# Interface mutations in an antibody Fv against a DUF4180 protein

The target, a DUF4180 domain-containing protein from Phenylobacterium: MSRRPTILSGVPVLVLADLPGRGDATDIVGAALEVGARWIALGADRLPGGFLDLSTGVAGEIAQKCVNYGVGLAVLGDLSAAAERLAPLRDWMRESNRGRHVWFLADEAELAVQLASKAEG

The starting antibody Fv, numbered sequentially along each chain: VH: EVQLVESGGGLVKPGGSLRLSCAASGFTIRQKIMSWVRQTPEKRLEWVATITPKLGLTYFPDSVQGRFTISRDNAKNSLYLQMNSLRAEDTAVYYCARHDYFRGSIPIDSWGQGTTVTVSS VL: DIVMTQTPLSLSVTPGQPASISCKSSQSVLEFSGYNELNWYLQKPGQSPQLLIYLASKRASGVPDRFSGSGSGTDFTLKISRVEAEDVGVYYCLQNKNPRLTFGGGTKVEIK

Predicted structure:
């Protein structure tokens, strides 16, 4: 599938409507690297299976690969119900949002605002 | 046509410094993961440095951490390895290496011809 | 770091006979999708390494089908079904699960 990044606050972001390839960490990061994106945005409704259950290792593997290759990861959508049920996910979302590499945000507009304020380097 | 041409190798005494260069053609160096890999006289391959696309995060093994730095000059499309406090065990052929994404992997897909560094009294 | 142990150190093969090379990693290189971040390289005499196999089992462009890779997790094998003179050189496995790349120690393949 041919992909082009969306420019949000001057930052090239690959907004993924569907998971690339097999949907694993390498495919997700590779898609961003291929098109020169600095950030990947995944819809909360399109996450790989097992992502929200941190004990599966899926989320951790994806996030770590993104960080290792210099690509930011944004998960976009409403995860409040899952966060109330799953304390490890809630804690991870809170800690991640304080950083500069992995963000849990409502939508692209919120991502653009966050990029303008925090992605200075 | 992807080409990587290393230069700057030579004979240097222990404790000395040397700067290796790698001129890249056929692609934009800023957009790819770039590494230096060395081959010892015993024919073992050892990774020694990586720089990520765009943001330029850098990674090193413990054996060279604090002594080697990796950088690029995007205007010259060139990669550099600055080697300080050289030791006899740094004697090797040094390869410039490009990683690229294809078909679900980010392998080293291109190697230069190498430049020889000899650290000897 | 993920330690890669490659055996044998050298292999002398009669032309046309099969060859098999083992690579074992100290940690799994498997991604959650079931693919292994394990590559094989050949360095022919006087040349730089060249990619043969990626994702443990997929041949790189131009690599003859007599080369096959297999294995998963921590145990991997490269097989050459019928060794030819042009296959002489040193074979290396490489894990790229993370940016701290590690290579196997190499296997020298010669024709006898």
């Amino acid at each position: 599938m041919s992909r082009r990044p969306t420019i949000l606050s001057g930052v090239p972001v690959l907004v993924l409507a569907d998971l690339p390839g097999r949907g694993d960490a390498t495919d997700i990061v590779g898609a961003a690297l291929e098109v020169g994106a600095r950030w990947i945005a995944l819809g909360a409704d399109r996450l790989p299976g097992g992502f929200l259950d941190l004990s599966t290792g899926v989320a951790g593997e994806i996030a770590q690969k993104c960080v290792n290759y210099g690509v930011g990861l944004a998960v976009l959508g409403d995860l409040s119900a899952a966060a109330e049920r799953l304390a490890p996910l809630r804690d991870w979302m809170r800690e991640s949002n304080r950083g500069r590499h992995v963000w849990f945000l409502a939508d692209e507009a919120e991502l653009a605002v966050q990029l303008a304020s925090k992605a200075e380097g | 046509e992807v080409q990587l041409v290393e230069s700057g190798g030579g004979l240097v005494k222990p404790g000395g410094s040397l700067r290796l260069s790698c001129a890249a053609s056929g692609f934009t160096i800023r957009q790819k993961i770039m590494s230096w890999v060395r081959q010892t006289p015993e024919k073992r391959l050892e990774w020694v440095a990586t720089i990520t696309p765009k943001l330029g995060l850098t990674y090193f093994p413990d054996s060279v951490q604090g002594r080697f730095t990796i950088s690029r000059d995007n205007a010259k499309n060139s990669l550099y390895l600055q080697m300080n406090s050289l030791r006899a065990e740094d004697t090797a052929v040094y390869y410039c290496a490009r990683h690229d994404y294809f078909r679900g992997s980010i392998p080293i897909d291109s190697w230069g011809q190498g430049t020889t560094v000899t650290v000897s009294s | 770091d993920i330690v890669m142990t490659q055996t044998p150190l050298s292999l002398s093969v009669t032309p046309g006979q099969p060859a098999s090379i083992s690579c074992k990693s100290s940690q799994s290189v498997l991604e959650f999708s079931g693919y292994n971040e394990l590559n094989w390289y050949l360095q022919k005499p006087g040349q730089s390494p060249q990619l043969l196999i990626y994702l443990a089992s997929k041949r790189a462009s131009g690599v003859p089908d007599r080369f096959s890779g297999s294995g998963s997790g921590t145990d991997f094998t490269l097989k050459i079904s019928r060794v030819e003179a042009e296959d002489v050189g040193v074979y290396y496995c490489l894990q790229n699960k993370n940016p701290r790349l590690t290579f196997g120690g190499g296997t020298k393949v010669e024709i006898k």

The site centers on two helical stretches of the target, A25 to V35 and V58 to Y69, bordered by loops that include G21 to D24, G36 to R38, P48 and G70. It mixes acidic side chains (D24, D27, E34, E61) and basic ones (R22, K65) with hydrophobic surface (L33, V58, I62, Y69). All structures and binding effects described here are computational estimates and would have to be confirmed by experiment.

Each candidate is made from the working design, the best so far, and compared with it. The starting Fv holds that role first.

## CDR-H3 and the light-chain loops

The first candidate carries heavy-chain G104Y, at a CDR-H3 glycine whose backbone hydrogen-bonds to target R22. The mutation is predicted to destabilize the complex severely and is dropped. No reliable binding mode emerges. Glycine fits tight spaces and allows unusual backbone angles, and tyrosine may forfeit either advantage.

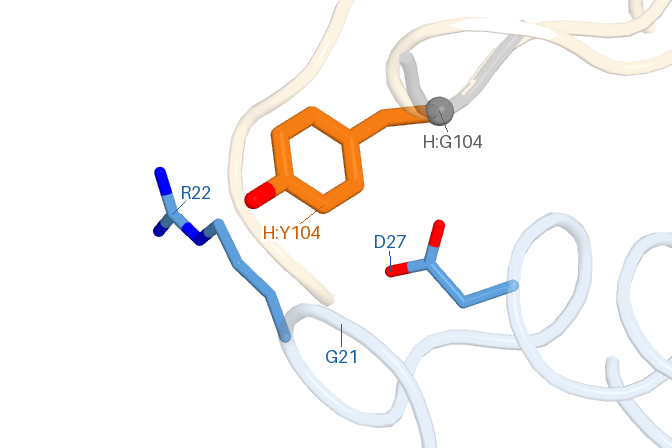
Heavy-chain G104Y near target G21, R22 and D27, with the old side chain gray, the new one orange and target residues blue. Each close-up shows one of several predicted models, with close polar atoms joined by dashes; the discussion ignores those that don't recur across predictions.

Light-chain E31Y replaces a CDR-L1 glutamate that hydrogen-bonds to target T26 and forms a salt bridge with K65, while lying close to the like charges of D24 and E61. This candidate is predicted to destabilize the complex and is set aside. Its placement is uncertain, but the glutamate's polar bonds probably outweigh any repulsion from its acidic neighbors.

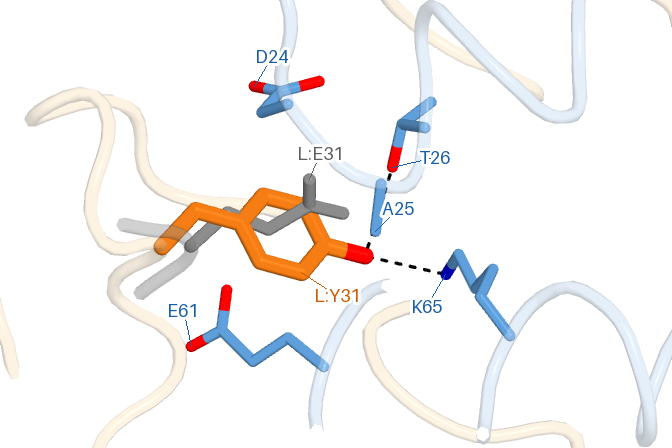
Light-chain E31Y beside target D24, T26, E61 and K65.

Light-chain L55F/K97N changes a CDR-L2 leucine that grazes target R22 and a CDR-L3 lysine whose backbone hydrogen-bonds to target K65. The prediction is a less stable complex, so neither mutation is kept. Without a dependable model of the bound state, the cause is unclear and could lie with either.

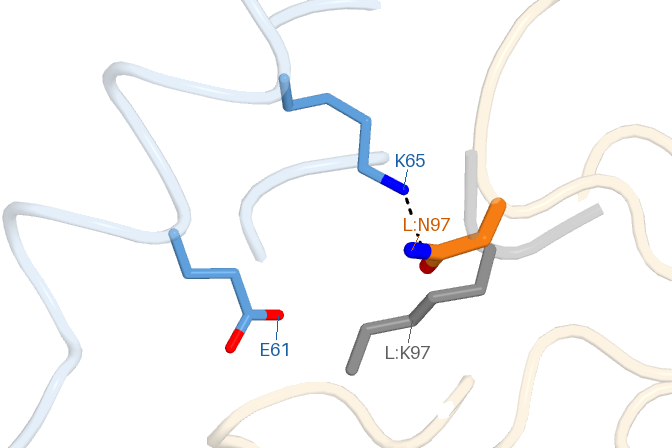
Light-chain K97N near target E61 and K65.

Heavy-chain Y101E/G104V pairs another change at the glycine with replacement of a tyrosine that hydrogen-bonds to target D27 and rests against D27, G30 and E34. Strong destabilization is predicted, and the pair is discarded. The Fv cannot be placed with confidence. A glutamate between two target acids would plausibly be repelled, though losing the glycine might be enough by itself.

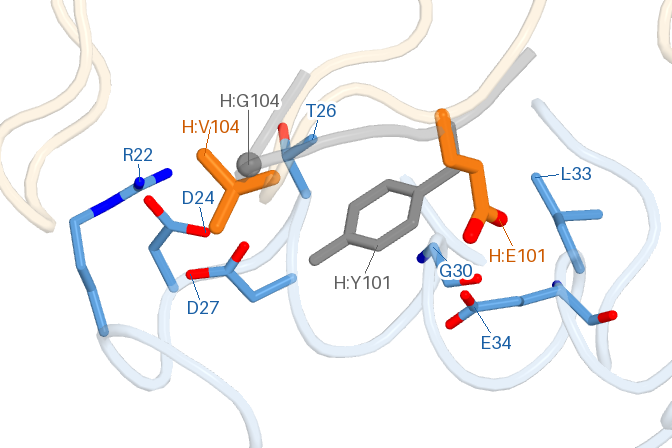
Heavy-chain Y101E/G104V laid onto the earlier design's pose, with target R22, D27, G30 and E34.

Light-chain F32Y/Y35N alters two CDR-L1 rings. The phenylalanine sits in a pocket formed by target G23, D24, A25, P48, V58, E61 and I62, and the tyrosine lies against target R22. The pair is predicted to stabilize the complex and enters the working design. Light-chain Y32 keeps most of the packing, adds hydrogen bonds to the backbone of target G23 and A25, and bonds to E61 through its own backbone. Light-chain N35 hydrogen-bonds to target D24. The heavy chain also adjusts, trading contacts at target Y69 and G36 for ones at L33, V35 and P12. Satisfying polar groups around the pocket likely helps, but the two mutations cannot be credited separately.

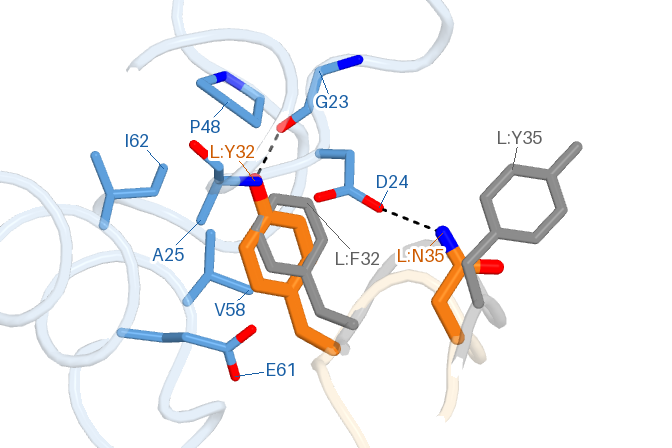
Light-chain F32Y/Y35N with target G23, D24, A25, V58, E61 and I62.

In CDR-L3, light-chain P99Y replaces a proline that sits against target N68 and Y69. It is predicted to destabilize the complex greatly and is not retained. No trustworthy pose results. Proline's compact ring may both hold the loop's shape and fit the helix surface in a way tyrosine cannot.

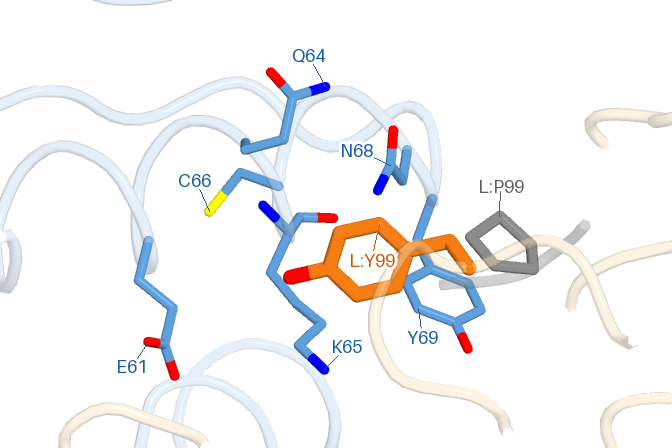
Light-chain P99Y laid onto the earlier design's pose, beside target K65, N68 and Y69.

## The heavy-chain face and the edge of CDR-L1

Heavy-chain L57F enlarges a CDR-H2 leucine that lies on target G70. The complex is predicted to be destabilized, and the leucine stays. The ring still reaches only G70. Elsewhere, heavy-chain I33 and Y59 regain contacts with target Y69 and N68, while heavy-chain L55 loses target P12. These mixed shifts do not clearly explain the result.

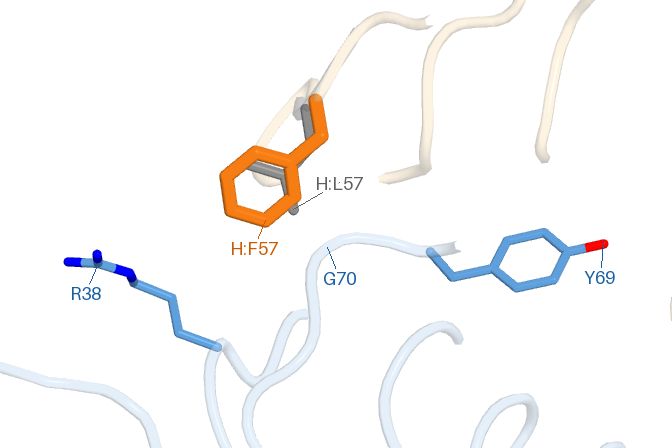
Heavy-chain L57F near target R38, Y69 and G70.

The next candidate, light-chain L30F, changes a leucine that only brushes target E61. It too is predicted to destabilize the complex and is dropped. Phenylalanine makes the same marginal contact, and heavy-chain L55 again loses target P12. The ring gains no packing, and any cost may lie in the shape of CDR-L1.

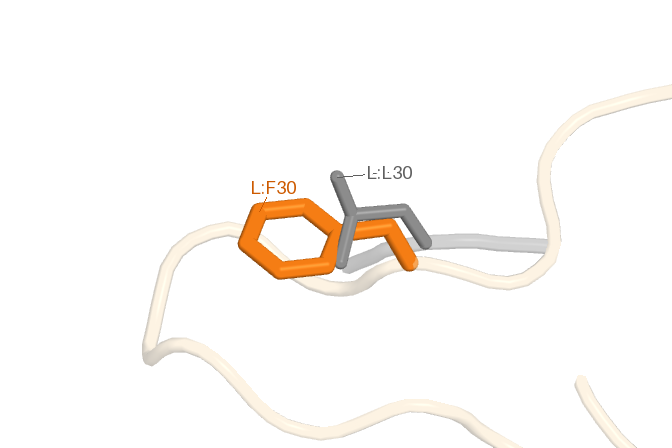
Light-chain L30F, with no target residue close enough to be drawn.

Heavy-chain T52S/R103K shortens a threonine that packs against target L33 and an arginine at the fringe of target G21, R22 and D27. Together they are predicted to destabilize the complex sharply, and both are rejected. The serine leaves L33 and only skims target Y69 and G70, the lysine stays loosely near D27, and neighboring CDR-H2 contacts rearrange. Losing threonine's methyl group could loosen the loop, although the lysine may also contribute.

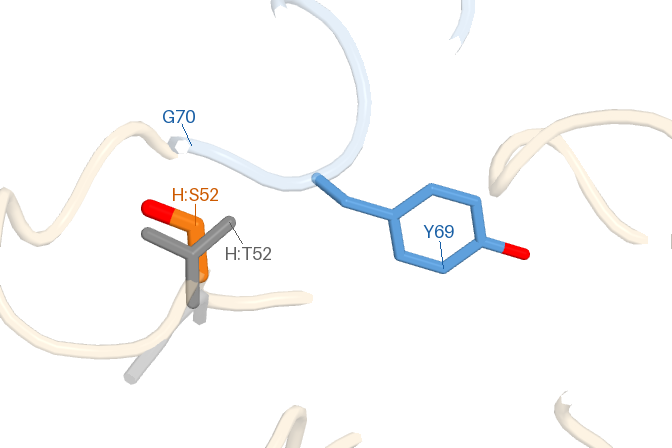
Heavy-chain T52S near target Y69 and G70, with the old binder laid onto the new pose.

Heavy-chain I33L/Y101F changes a CDR-H1 isoleucine touching target L33 and the CDR-H3 tyrosine, which now packs and hydrogen-bonds at target D27. This candidate is predicted to stabilize the complex and becomes the working design. The new leucine contacts target Y69, while heavy-chain F101 lies across target G30, L33 and E34. Without its hydroxyl, the ring may settle more fully onto the helix, where glycine leaves room and leucine offers a nonpolar partner.

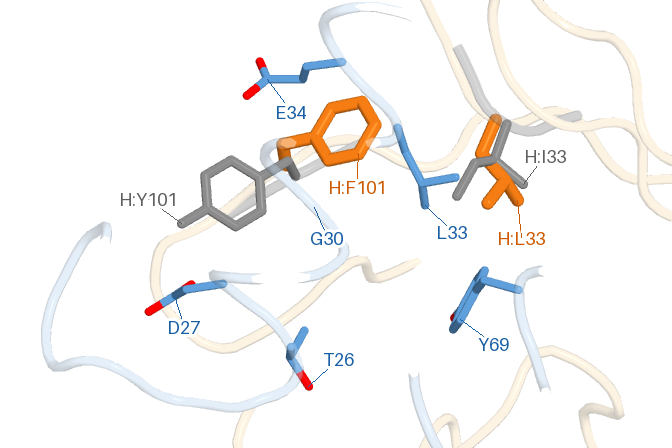
Heavy-chain I33L/Y101F with target D27, G30, L33, E34 and Y69.

Heavy-chain L33I reverses one of those mutations, replacing the leucine that touches target Y69. Predicted stability is essentially unchanged, so the working design keeps leucine. The isoleucine makes only faint contact with target L33, and heavy-chain Y59 loses a hydrogen bond to target G70. Because either isomer serves, the preceding gain appears to come mainly from Y101F.

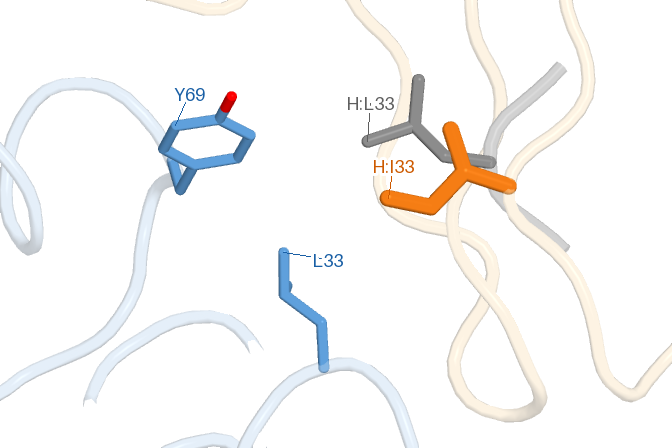
Heavy-chain L33I near target L33 and Y69.

## The CDR-L1 pocket and the first helix

Light-chain Y32W replaces the pocket tyrosine, which bonds to the backbone of target G23 and A25 and packs among D24, A25, V58, E61 and I62. The mutation is predicted to destabilize the complex, and tyrosine remains. Tryptophan reaches target P48 but gives up the bonds to G23 and A25 and the packing on A25 and I62. The pocket seems to suit a single ring tipped with a hydroxyl better than a broader one.

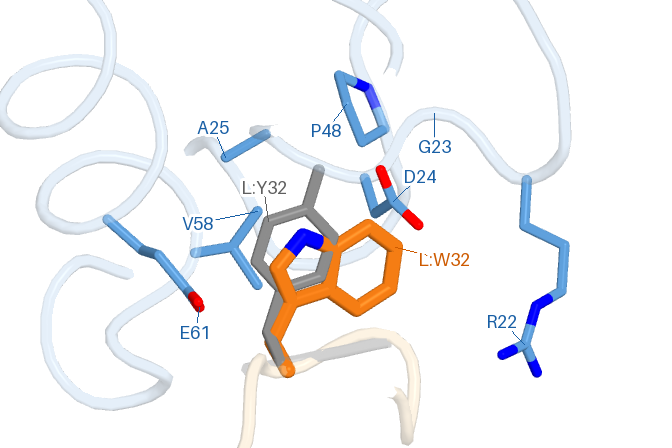
Light-chain Y32W with target G23, D24, A25, P48, V58 and E61.

Heavy-chain K54D reverses the charge of a lysine that hydrogen-bonds to the backbone of target E34 and runs along E34, V35 and G36. A large destabilization of the complex is predicted, so the lysine is kept. Aspartate hardly reaches V35 and G36, and heavy-chain F101 loses target L33. The C-terminal end of a helix exposes carbonyl oxygens, and E34 adds negative charge here, which probably favors a long, positive side chain over a short acid.

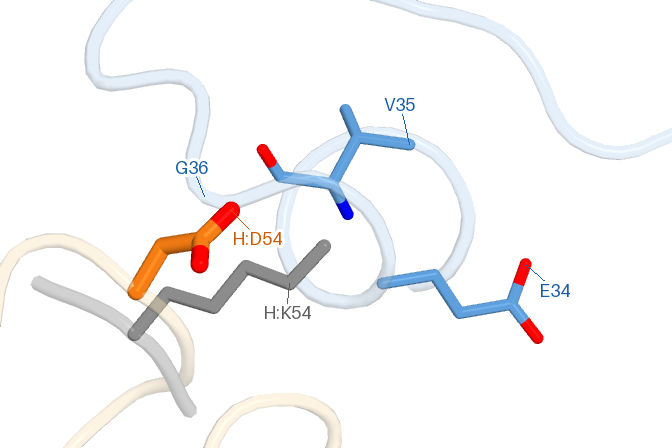
Heavy-chain K54D beside target E34, V35 and G36.

Heavy-chain F102Y/I106P changes a phenylalanine in slight contact with target D27 and an isoleucine packed against target T26. The pair is predicted to destabilize the complex and is not carried forward. The tyrosine finds no lasting partner, the proline only grazes target T26 and Y69, and heavy-chain L33 and F101 lose target Y69 and E34, respectively. Proline may reshape CDR-H3, but its effect is not isolated.

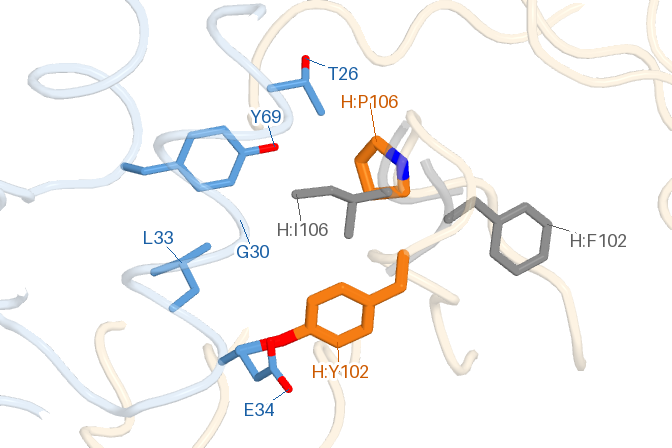
Heavy-chain F102Y/I106P near target T26, G30, L33, E34 and Y69.

## CDR-L3 and the tip of CDR-H3

Light-chain P99M puts a flexible side chain in place of the proline against target N68 and Y69. It is predicted to destabilize the complex markedly and is discarded. Methionine keeps only the Y69 contact. Heavy-chain I106 takes over from heavy-chain Y59 against target Y69, and light-chain E31 loses a hydrogen bond to target T26. Taken with P99Y, this suggests that proline's shape and rigidity matter more than hydrophobic bulk.

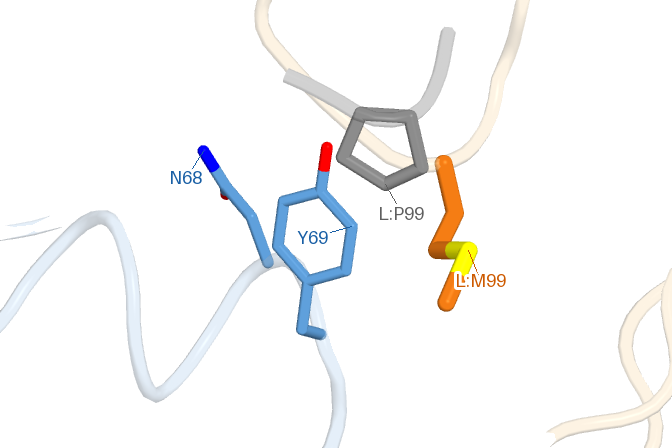
Light-chain P99M beside target N68 and Y69.

Heavy-chain R103G/G104F replaces an arginine loosely touching target G21 and D27, along with the glycine, whose backbone now bonds to target D27. The candidate is predicted to destabilize the complex severely and is dropped. No convincing bound arrangement appears. As with tyrosine and valine, a side chain at heavy-chain 104 may not fit, and a glycine one position earlier does not make up for it.

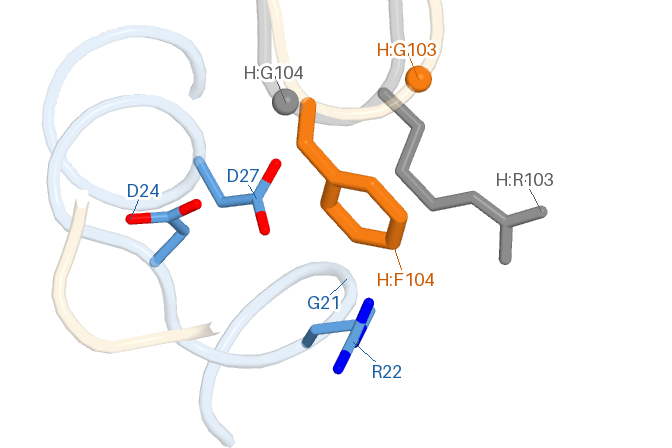
Heavy-chain R103G/G104F near target G21, R22, D24 and D27.

Light-chain K97Y changes the lysine whose backbone hydrogen-bonds to target K65. The mutation is predicted to stabilize the complex and joins the working design. The backbone bond persists and the ring adds no clear contact, while heavy-chain L33 and Y59 lose contacts with target Y69 and G70, so the contacts do not explain the gain. Removing a positive charge near K65 might help, but K97N also did so, in a pair with L55F that was predicted to be destabilizing.

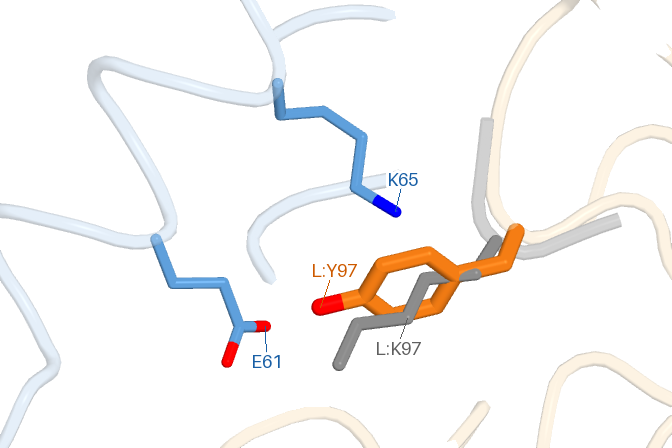
Light-chain K97Y near target E61 and K65.

## The resulting interface

The best design overall carries heavy-chain I33L/Y101F and light-chain F32Y/Y35N/K97Y. Its interface is modelled with confidence, and the complex is predicted to be far more stable than the starting one.

Its sequence: VH: EVQLVESGGGLVKPGGSLRLSCAASGFTIRQKLMSWVRQTPEKRLEWVATITPKLGLTYFPDSVQGRFTISRDNAKNSLYLQMNSLRAEDTAVYYCARHDFFRGSIPIDSWGQGTTVTVSS VL: DIVMTQTPLSLSVTPGQPASISCKSSQSVLEYSGNNELNWYLQKPGQSPQLLIYLASKRASGVPDRFSGSGSGTDFTLKISRVEAEDVGVYYCLQNYNPRLTFGGGTKVEIK

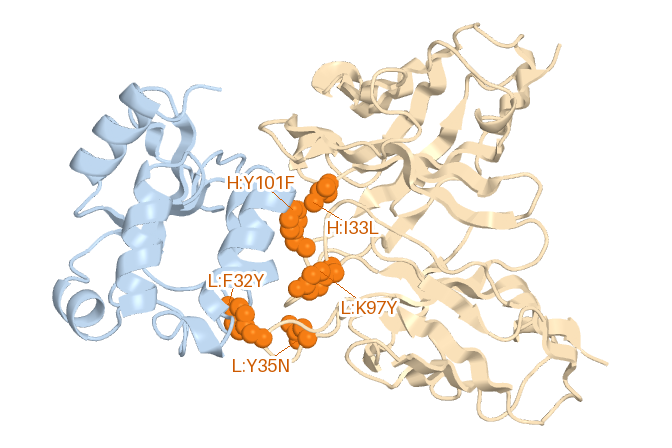
The whole final complex, with the target pale blue, the binder pale orange and the side chains that differ from the start as orange spheres.

On the light chain, the predictions favor tyrosine at 32, filling the pocket by target V58 and I62 while bonding to the backbone of G23 and A25. Around it they favor polar partners: light-chain E31 for target T26 and K65, light-chain E37 for T26, and light-chain S33 and N35 for target D24, although S33 and E37 were never varied and N35 arrived together with Y32. CDR-L3 does best with tyrosine at 97 and a compact proline at 99 against target N68 and Y69.

On the heavy chain, they favor phenylalanine at 101 across target G30, L33 and E34, glycine at 104 beside target D27, and lysine at 54 by the end of the first helix. Heavy-chain T52 and I106, changed only in pairs, are best left against target L33 and T26, while heavy-chain 33 accepts leucine or isoleucine.

The predictions argue against acids facing target D27 and E34, any replacement tried for heavy-chain G104 or light-chain P99, and larger rings at light-chain 30, 31 and 32 or heavy-chain 57. They favor side chains sized to the available surface, with polar groups placed where the target can answer them.